# A minibinder on the helix and loops of a DUF3168 protein

A lone arginine supplies the only positively charged side chain at this site on a DUF3168 domain-containing protein from Actinomycetes. It sits on a helix beside leucine, isoleucine and aspartate, near loops rich in alanine, glycine and proline. The structures and binding outcomes here all come from computation, not from an assay.

The target: MQFAAVRAAIADAARAVTLPAGAAQLTSTGYTPDSVSAPHFFVGEYTVTYDVTFGRGRDEAEFTCRILVGRQDDRAAQLILDAMLSGAGPASLKGAIEAARGAPGQPALGGLADDLHLARVQGYRWYEHAGTQYVGAELIIRVIGDGRT

The 93-residue starting binder: SKERMIQILEFLIQIIRLLIDFIDSGEPRYNKKDLIELLDYIRENLKNSDDGKDFEKIYKRIKEIMEEYPDEREAYSKILEYLKEIYEEYKNQ

Folding the sequences together gives this model.
């Protein structure tokens, strides 16, 4: 699995959400950035389980991603975050990311993976990033793909 | 632009439905003040654009409805009706 390309593709999929702030549309990175301009989604640490099909050439990766929203209006930022963590709607991260899964029986992420899903959301709290506090959450994304690339 | 206003309206409709769902579940997490703070945030972000004028009308009407209907659930229901009407107007241009 081409992990750097997979991370970039997950970040690209997250940008499909539409937020009302116009010039403050969601930005995203396939890596942990030094600093952010909220709202920002990033793909952070990950673990790999090699050969989950016991020699049939498939690996599994679990990516811990983070969404950081606003910092000035705590209640407004939380309301935006709640909308982004909802299972449906134009702001839904689940909806946007899982749209990149493709149709059943088709490759995911434009062929970078066999499949992906948003496994869970956790860690709904304030996060300090580069000295600034944000409301945010962690999204756990699981990807299965080719163990030979 | 028309596309940006449609996106804002779709988002606000999602927000109002979320607020109603919190009330109907018996676990109201937010109140009218919290909604106003979100609307203020959006208004500030639009103040340097042509869409800011269109949003100002929506902002004022939402605040009027909140004043007219002291009950939050009823106010949110009326706001949802209003937003759906404006959304259809933009879609039909």
């Amino acid at each position: 699995m081409q992990f750097a390309a997979v991370r970039a593709a997950i970040a690209d999929a997250a940008r499909a959400v539409t937020l009302p702030a116009g010039a403050a549309q969601l930005t995203s990175t396939g890596y942990t950035p030094d600093s952010v301009s909220a709202p920002h989604f990033f793909v952070g640490e990950y673990t790999v389980t090699y050969d989950v099909t016991f020699g049939r050439g498939r690996d599994e990766a679990e990516f811990t991603c983070r969404i950081l929203v606003g910092r000035q209006d705590d209640r407004a930022a939380q309301l935006i975050l709640d909308a982004m963590l909802s299972g449906a709607g134009p702001a839904s991260l689940k909806g946007a990311i899982e749209a990149a899964r493709g149709a059943p029986g088709q490759p995911a992420l434009g062929g970078l993976a066999d499949d992906l899903h948003l496994a869970r959301v956790q860690g709904y709290r304030w996060y300090e990033h580069a000295g600034t506090q944000y409301v945010g959450a962690e999204l756990i994304i699981r990807v299965i793909g080719d163990g030979r690339t | 632009s028309k596309e940006r206003m449609i996106q804002i309206l779709e988002f606000l409709i999602q927000i109002i439905r979320l607020l109603i769902d919190f009330i109907d579940s018996g676990e109201p997490r937010y109140n009218k003040k919290d909604l106003i703070e979100l609307l203020d945030y959006i208004r500030e972000n639009l103040k340097n654009s042509d869409d800011g004028k269109d949003f100002e009308k929506i902002y004022k009407r939402i605040k009027e409805i909140m004043e007219e209907y002291p009950d939050e659930r009823e106010a949110y229901s009326k706001i949802l009706e209003y937003l759906k009407e404006i959304y259809e107007e933009y879609k039909n241009q």

The binder meets the target with its first two helices and their connecting loop. Each candidate mutates the working design, the best so far, and is compared with it.

## Both binder helices

Is I15→W + Y41→M predicted to improve, impair or maintain binding? It likely impairs it severely. Binder I15, in helix 1, packs against target L79, while Y41, in helix 2, grazes target A21 and I80. The candidate has no reliable placement on the target. Tryptophan may be too bulky, but either mutation could be responsible.

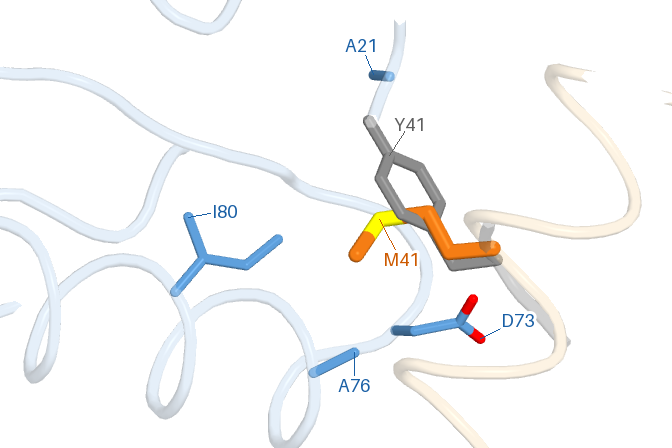
Y41→M, laid onto the earlier design's pose near target A21, A76 and I80, with the old side chain gray, the new one orange and the target blue. In every panel, a dashed line is a polar contact in that particular model; some don't hold up in repeat predictions, and the text doesn't count them.

Would I8→T + E37→I help or hurt the modelled interaction? It helps, and both mutations enter the working design. Binder I8 only brushes target P20, whereas threonine hydrogen-bonds to the target's A21 backbone. In helix 2, I37 stays peripheral, as E37 was. The new bond is a plausible cause, though neither mutation is tested alone.

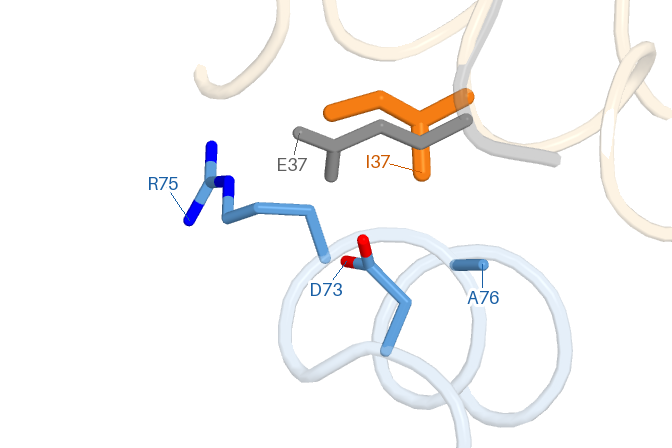
E37→I beside target D73, R75 and A76.

## Along helix 1

Does F11→W improve predicted binding? No, it makes it much worse. Binder F11 nestles among target L19, P20, I80 and A91. Tryptophan keeps P20 and I80 but loses the others, suggesting that its larger ring fits this nonpolar pocket poorly.

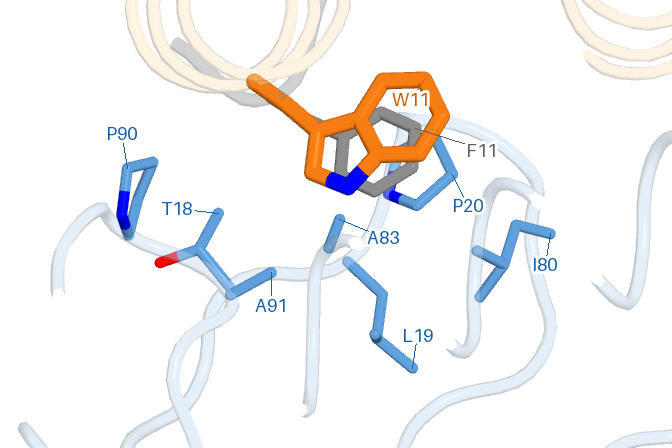
F11→W among target L19, P20, I80 and A91.

What verdict does R4→N get? Favourable: predicted binding goes up, and the working design adopts it. Both side chains rest on target A21, but binder Q7 now gains a hydrogen bond to the target's L19 backbone. The shorter, neutral residue may let this end of the helix settle against the loop.

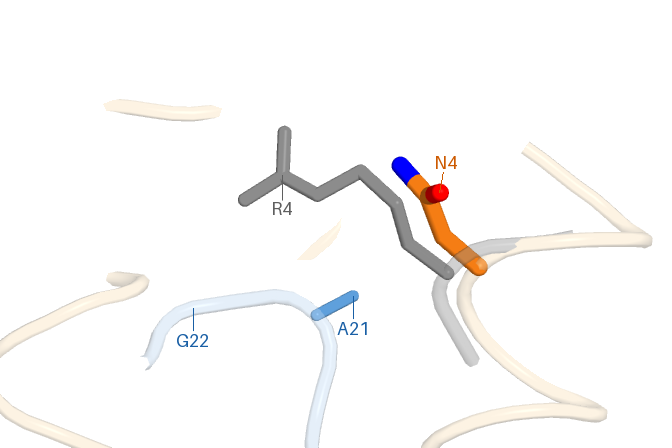
R4→N next to target A21 and G22.

In the model, does L18→Y tighten or loosen the complex? It loosens it greatly. Binder L18 lies against D82 and A83 on the target helix, while tyrosine only skims D82 and S86. Binder Q7 also loses its backbone bond.

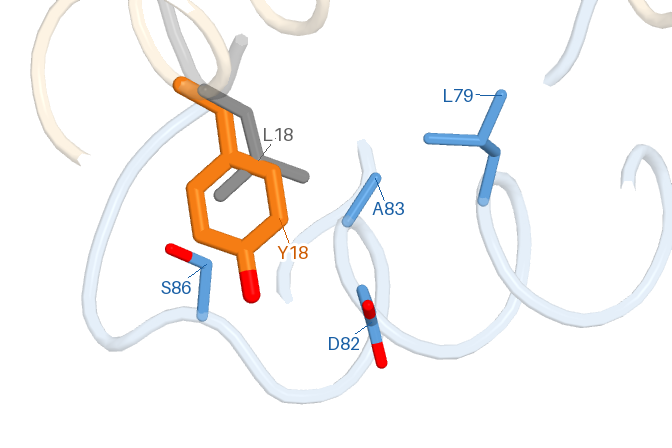
L18→Y near target D82, A83 and S86.

With L18→H, should we expect the binder to improve? No, expect a steep decline. Histidine reaches target A83 but gives up D82. Taken with tyrosine, this suggests that the spot suits a branched aliphatic side chain better than a flat ring with polar atoms.

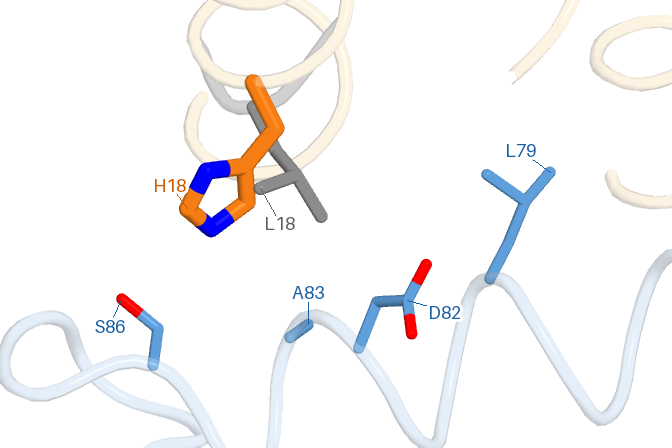
L18→H near target D82, A83 and S86.

## The connecting loop and the target's loops

How is N4→S + Y30→N expected to affect binding? It likely impairs it badly. Y30, in the binder's loop, spreads over target R75, Q78, L79 and D82, hydrogen-bonding to the D82 side chain and the Q78 and L79 backbone. Asparagine holds none of this, and S4 retreats from target A21. Losing tyrosine probably matters more, though the effects are not separated.

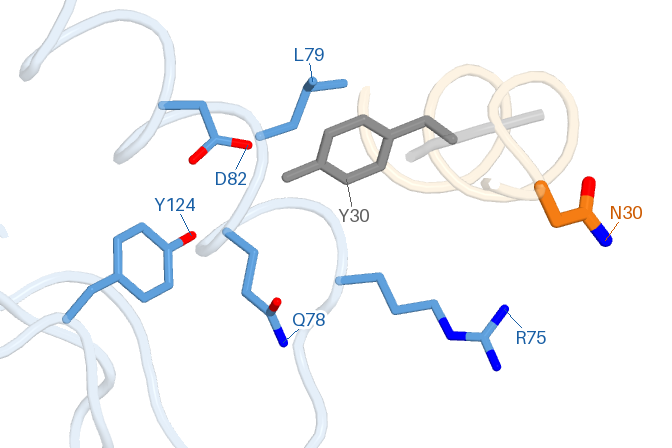
Y30→N facing target R75, Q78, L79 and D82.

Would Q7→M + F11→T help or hurt in the model? It hurts a great deal. Methionine still touches target T18 but cannot make glutamine's hydrogen bonds to the target's L19 backbone and Q25. Binder T11 bonds to the T18 backbone and keeps L19 and P20, yet no longer reaches A91. That new bond does not rescue the pair.

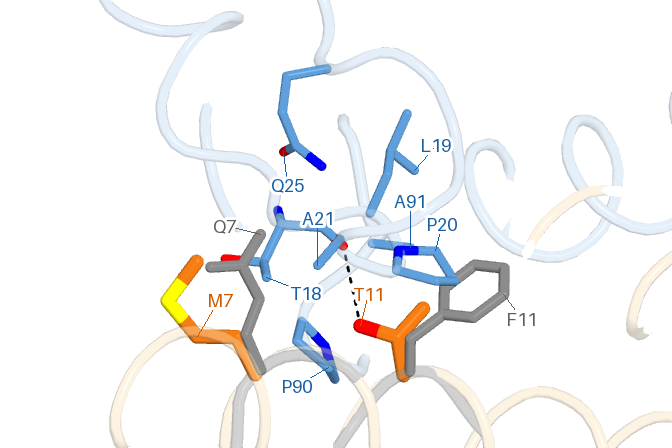
Q7→M + F11→T near target T18, L19, P20, Q25 and A91.

Does F11→L + L18→F improve predicted binding? No, it is far worse, with no trustworthy arrangement of the complex. Swapping these side chains disturbs both the binder's pocket-filling ring and its contact with target D82 and A83. Both stay hydrophobic, so shape seems to matter, although the blame cannot be divided.

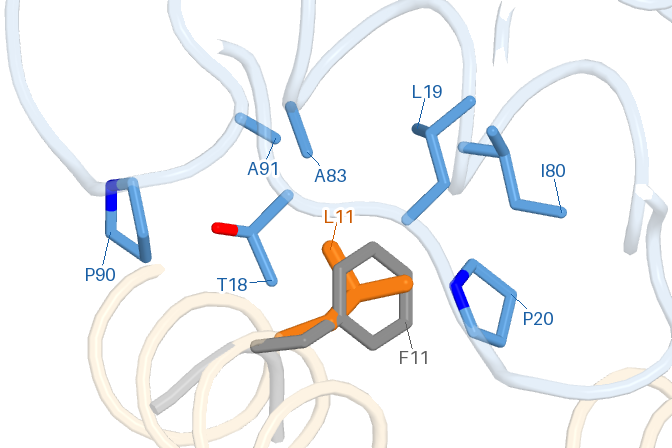
F11→L near target L19, P20, I80 and A91.

What is the verdict on E10→Q + Q14→R? Strongly unfavourable: predicted binding drops. Binder position 10 is marginal either way. Binder Q14, however, hydrogen-bonds to the backbone of target A83, A88 and A91 and lies against G89 and P90. Arginine merely brushes A88, perhaps because it lacks the compact donor and acceptor pairing of glutamine's amide.

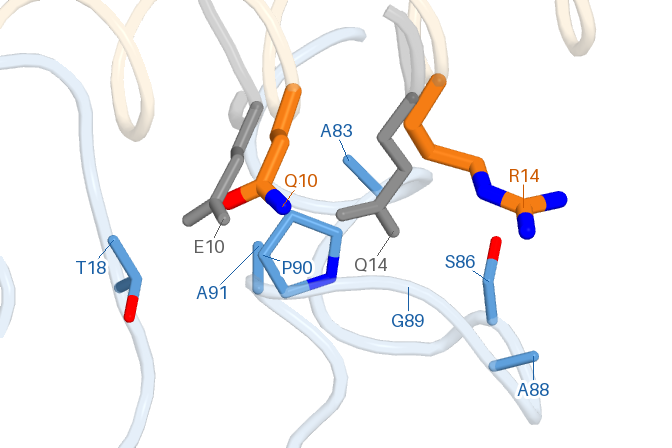
E10→Q + Q14→R near target T18, A83, A88, P90 and A91.

## Around the target helix

Does Q14→N + D34→K tighten or loosen the modelled complex? It loosens it. Asparagine, a carbon shorter than glutamine, touches target P90 but makes none of the backbone bonds. In binder helix 2, D34's salt bridge with target R75 gives way to two neighbouring positive charges. Either could contribute, and new packing by binder I37 and Y41 does not make up the difference.

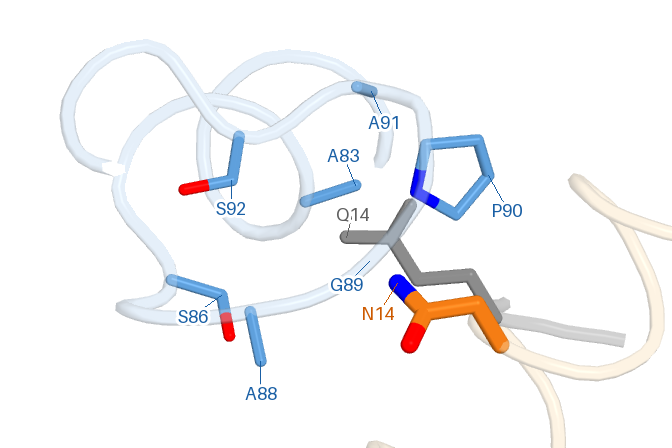
Q14→N near target A83, A88, P90 and A91.

Should we expect D34→G to improve the binder? No, expect a large decline. The salt bridge to target R75 disappears, and binder R29 and Y30 lose their hold on R75 too. The lysine candidate shares those losses yet falls less far, so glycine may also unsettle helix 2.

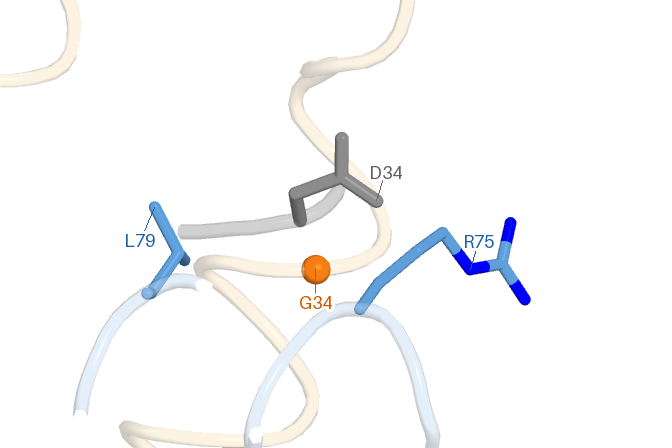
D34→G beside target R75 and L79.

What is E10→L + L19→P predicted to do to binding? It likely impairs it heavily. Binder position 10 remains at the fringe, near target P90. Binder L19 packs on target L79, but proline makes no lasting contact, and binder I15 and L18 lose packing too. Proline lacks the backbone NH a helix needs, making distortion a reasonable suspect.

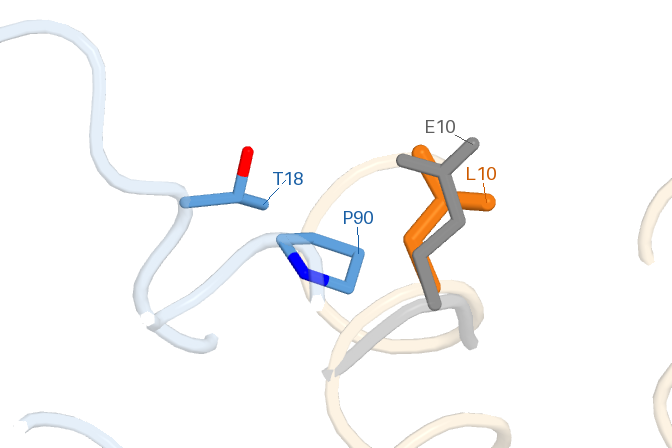
E10→L near target T18 and P90.

## The pocket and its surroundings

Would F11→M help or hurt predicted binding? It hurts considerably. Methionine keeps target P20 but loses L19 and A91, and binder Q7's backbone bond goes too. A flexible chain apparently fills this pocket less well than a phenyl ring.

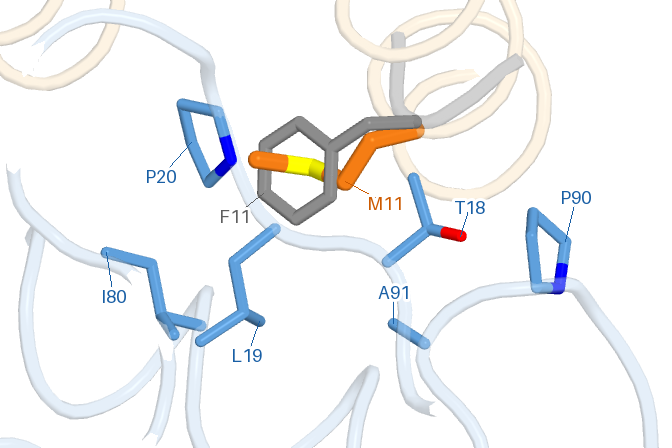
F11→M among target L19, P20, I80 and A91.

Does L19→I + R29→K improve predicted binding? No, it is roughly neutral, and the working design stands. Isoleucine still meets target L79. Lysine, in the binder's loop, preserves the salt bridge to target D82, the hydrogen bond to Y124 and a backbone bond to R75, giving up only packing on Y124. Conserving the chemistry seems sufficient here.

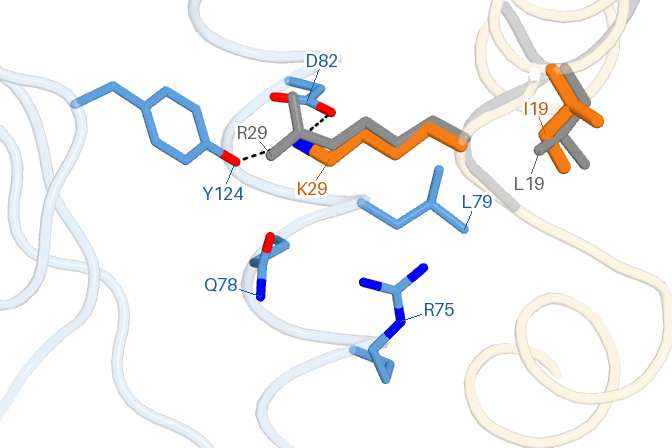
L19→I + R29→K near target R75, L79, D82 and Y124.

What verdict does I15→V earn? Favourable: predicted binding rises, and valine joins the working design. It packs against target L79 just as isoleucine does, while binder I37 gains contact with target R75. A smaller side chain may let the helices sit closer, but the contacts do not establish that.

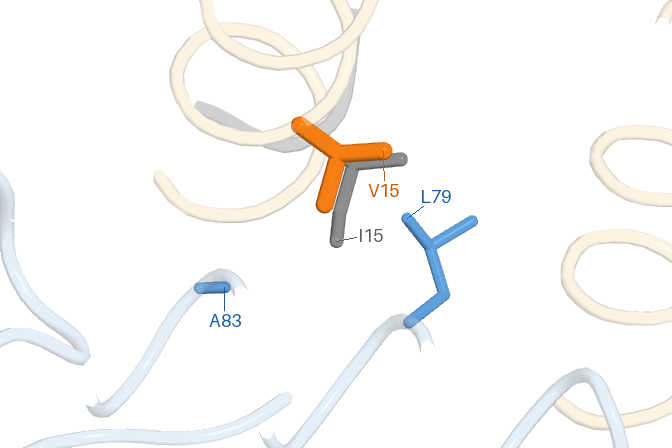
I15→V beside target L79 and A83.

In the model, does Q7→R tighten or loosen the complex? It loosens it. Arginine keeps both the packing on target T18 and the hydrogen bond to the target's L19 backbone, so the contacts leave this decline unexplained.

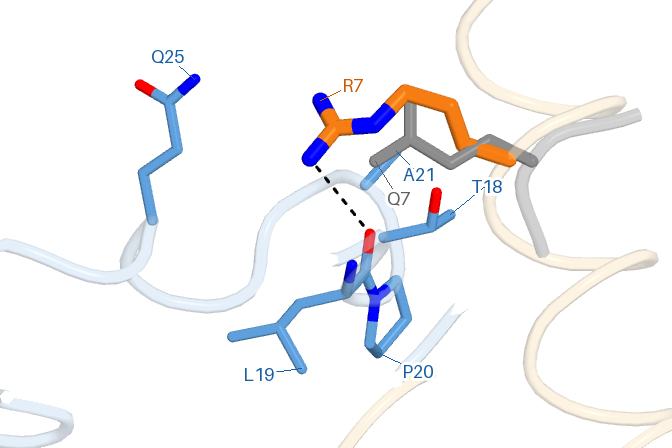
Q7→R near target T18, L19 and Q25.

## The whole interface

The best design carries R4→N + I8→T + I15→V + E37→I. It is predicted to bind far better than the start, with a confidently modelled interface.

Its sequence: SKENMIQTLEFLIQVIRLLIDFIDSGEPRYNKKDLIILLDYIRENLKNSDDGKDFEKIYKRIKEIMEEYPDEREAYSKILEYLKEIYEEYKNQ

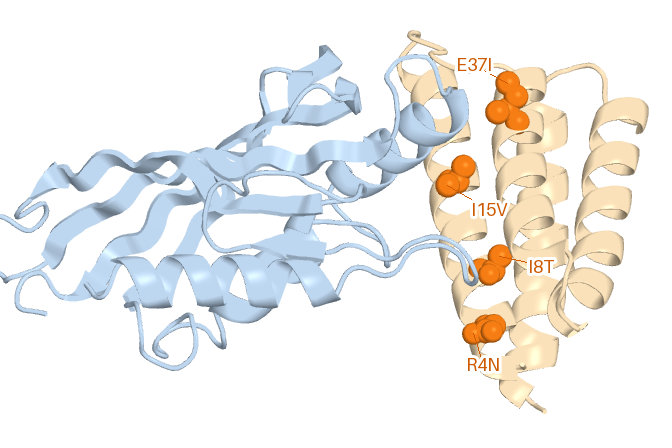
The final complex, with the target pale blue, the binder pale orange and the side chains changed from the start as orange spheres.

The predictions favor closely fitted nonpolar side chains along binder helix 1: phenylalanine at 11 for the pocket around target P20, valine at 15 against target L79, and leucine at 18 over target D82 and A83. Beside them, the favored residues are neutral and polar, with binder Q7, T8 and Q14 bonding to exposed target backbone and N4 resting on target A21.

Along the target helix, the modelled interface rests on binder Y30, a positive residue at 29 for target D82, and aspartate at 34 for target R75. Binder L38, Y41 and I42 add packing, though none is tested alone.

The predictions disfavor replacing binder F11, putting rings at 18, arginine at 7 or glycine at 34. With less certainty, since these changes come in pairs, they also argue against replacing binder Q14 or Y30, and against tryptophan at 15, proline at 19 or a positive charge facing target R75.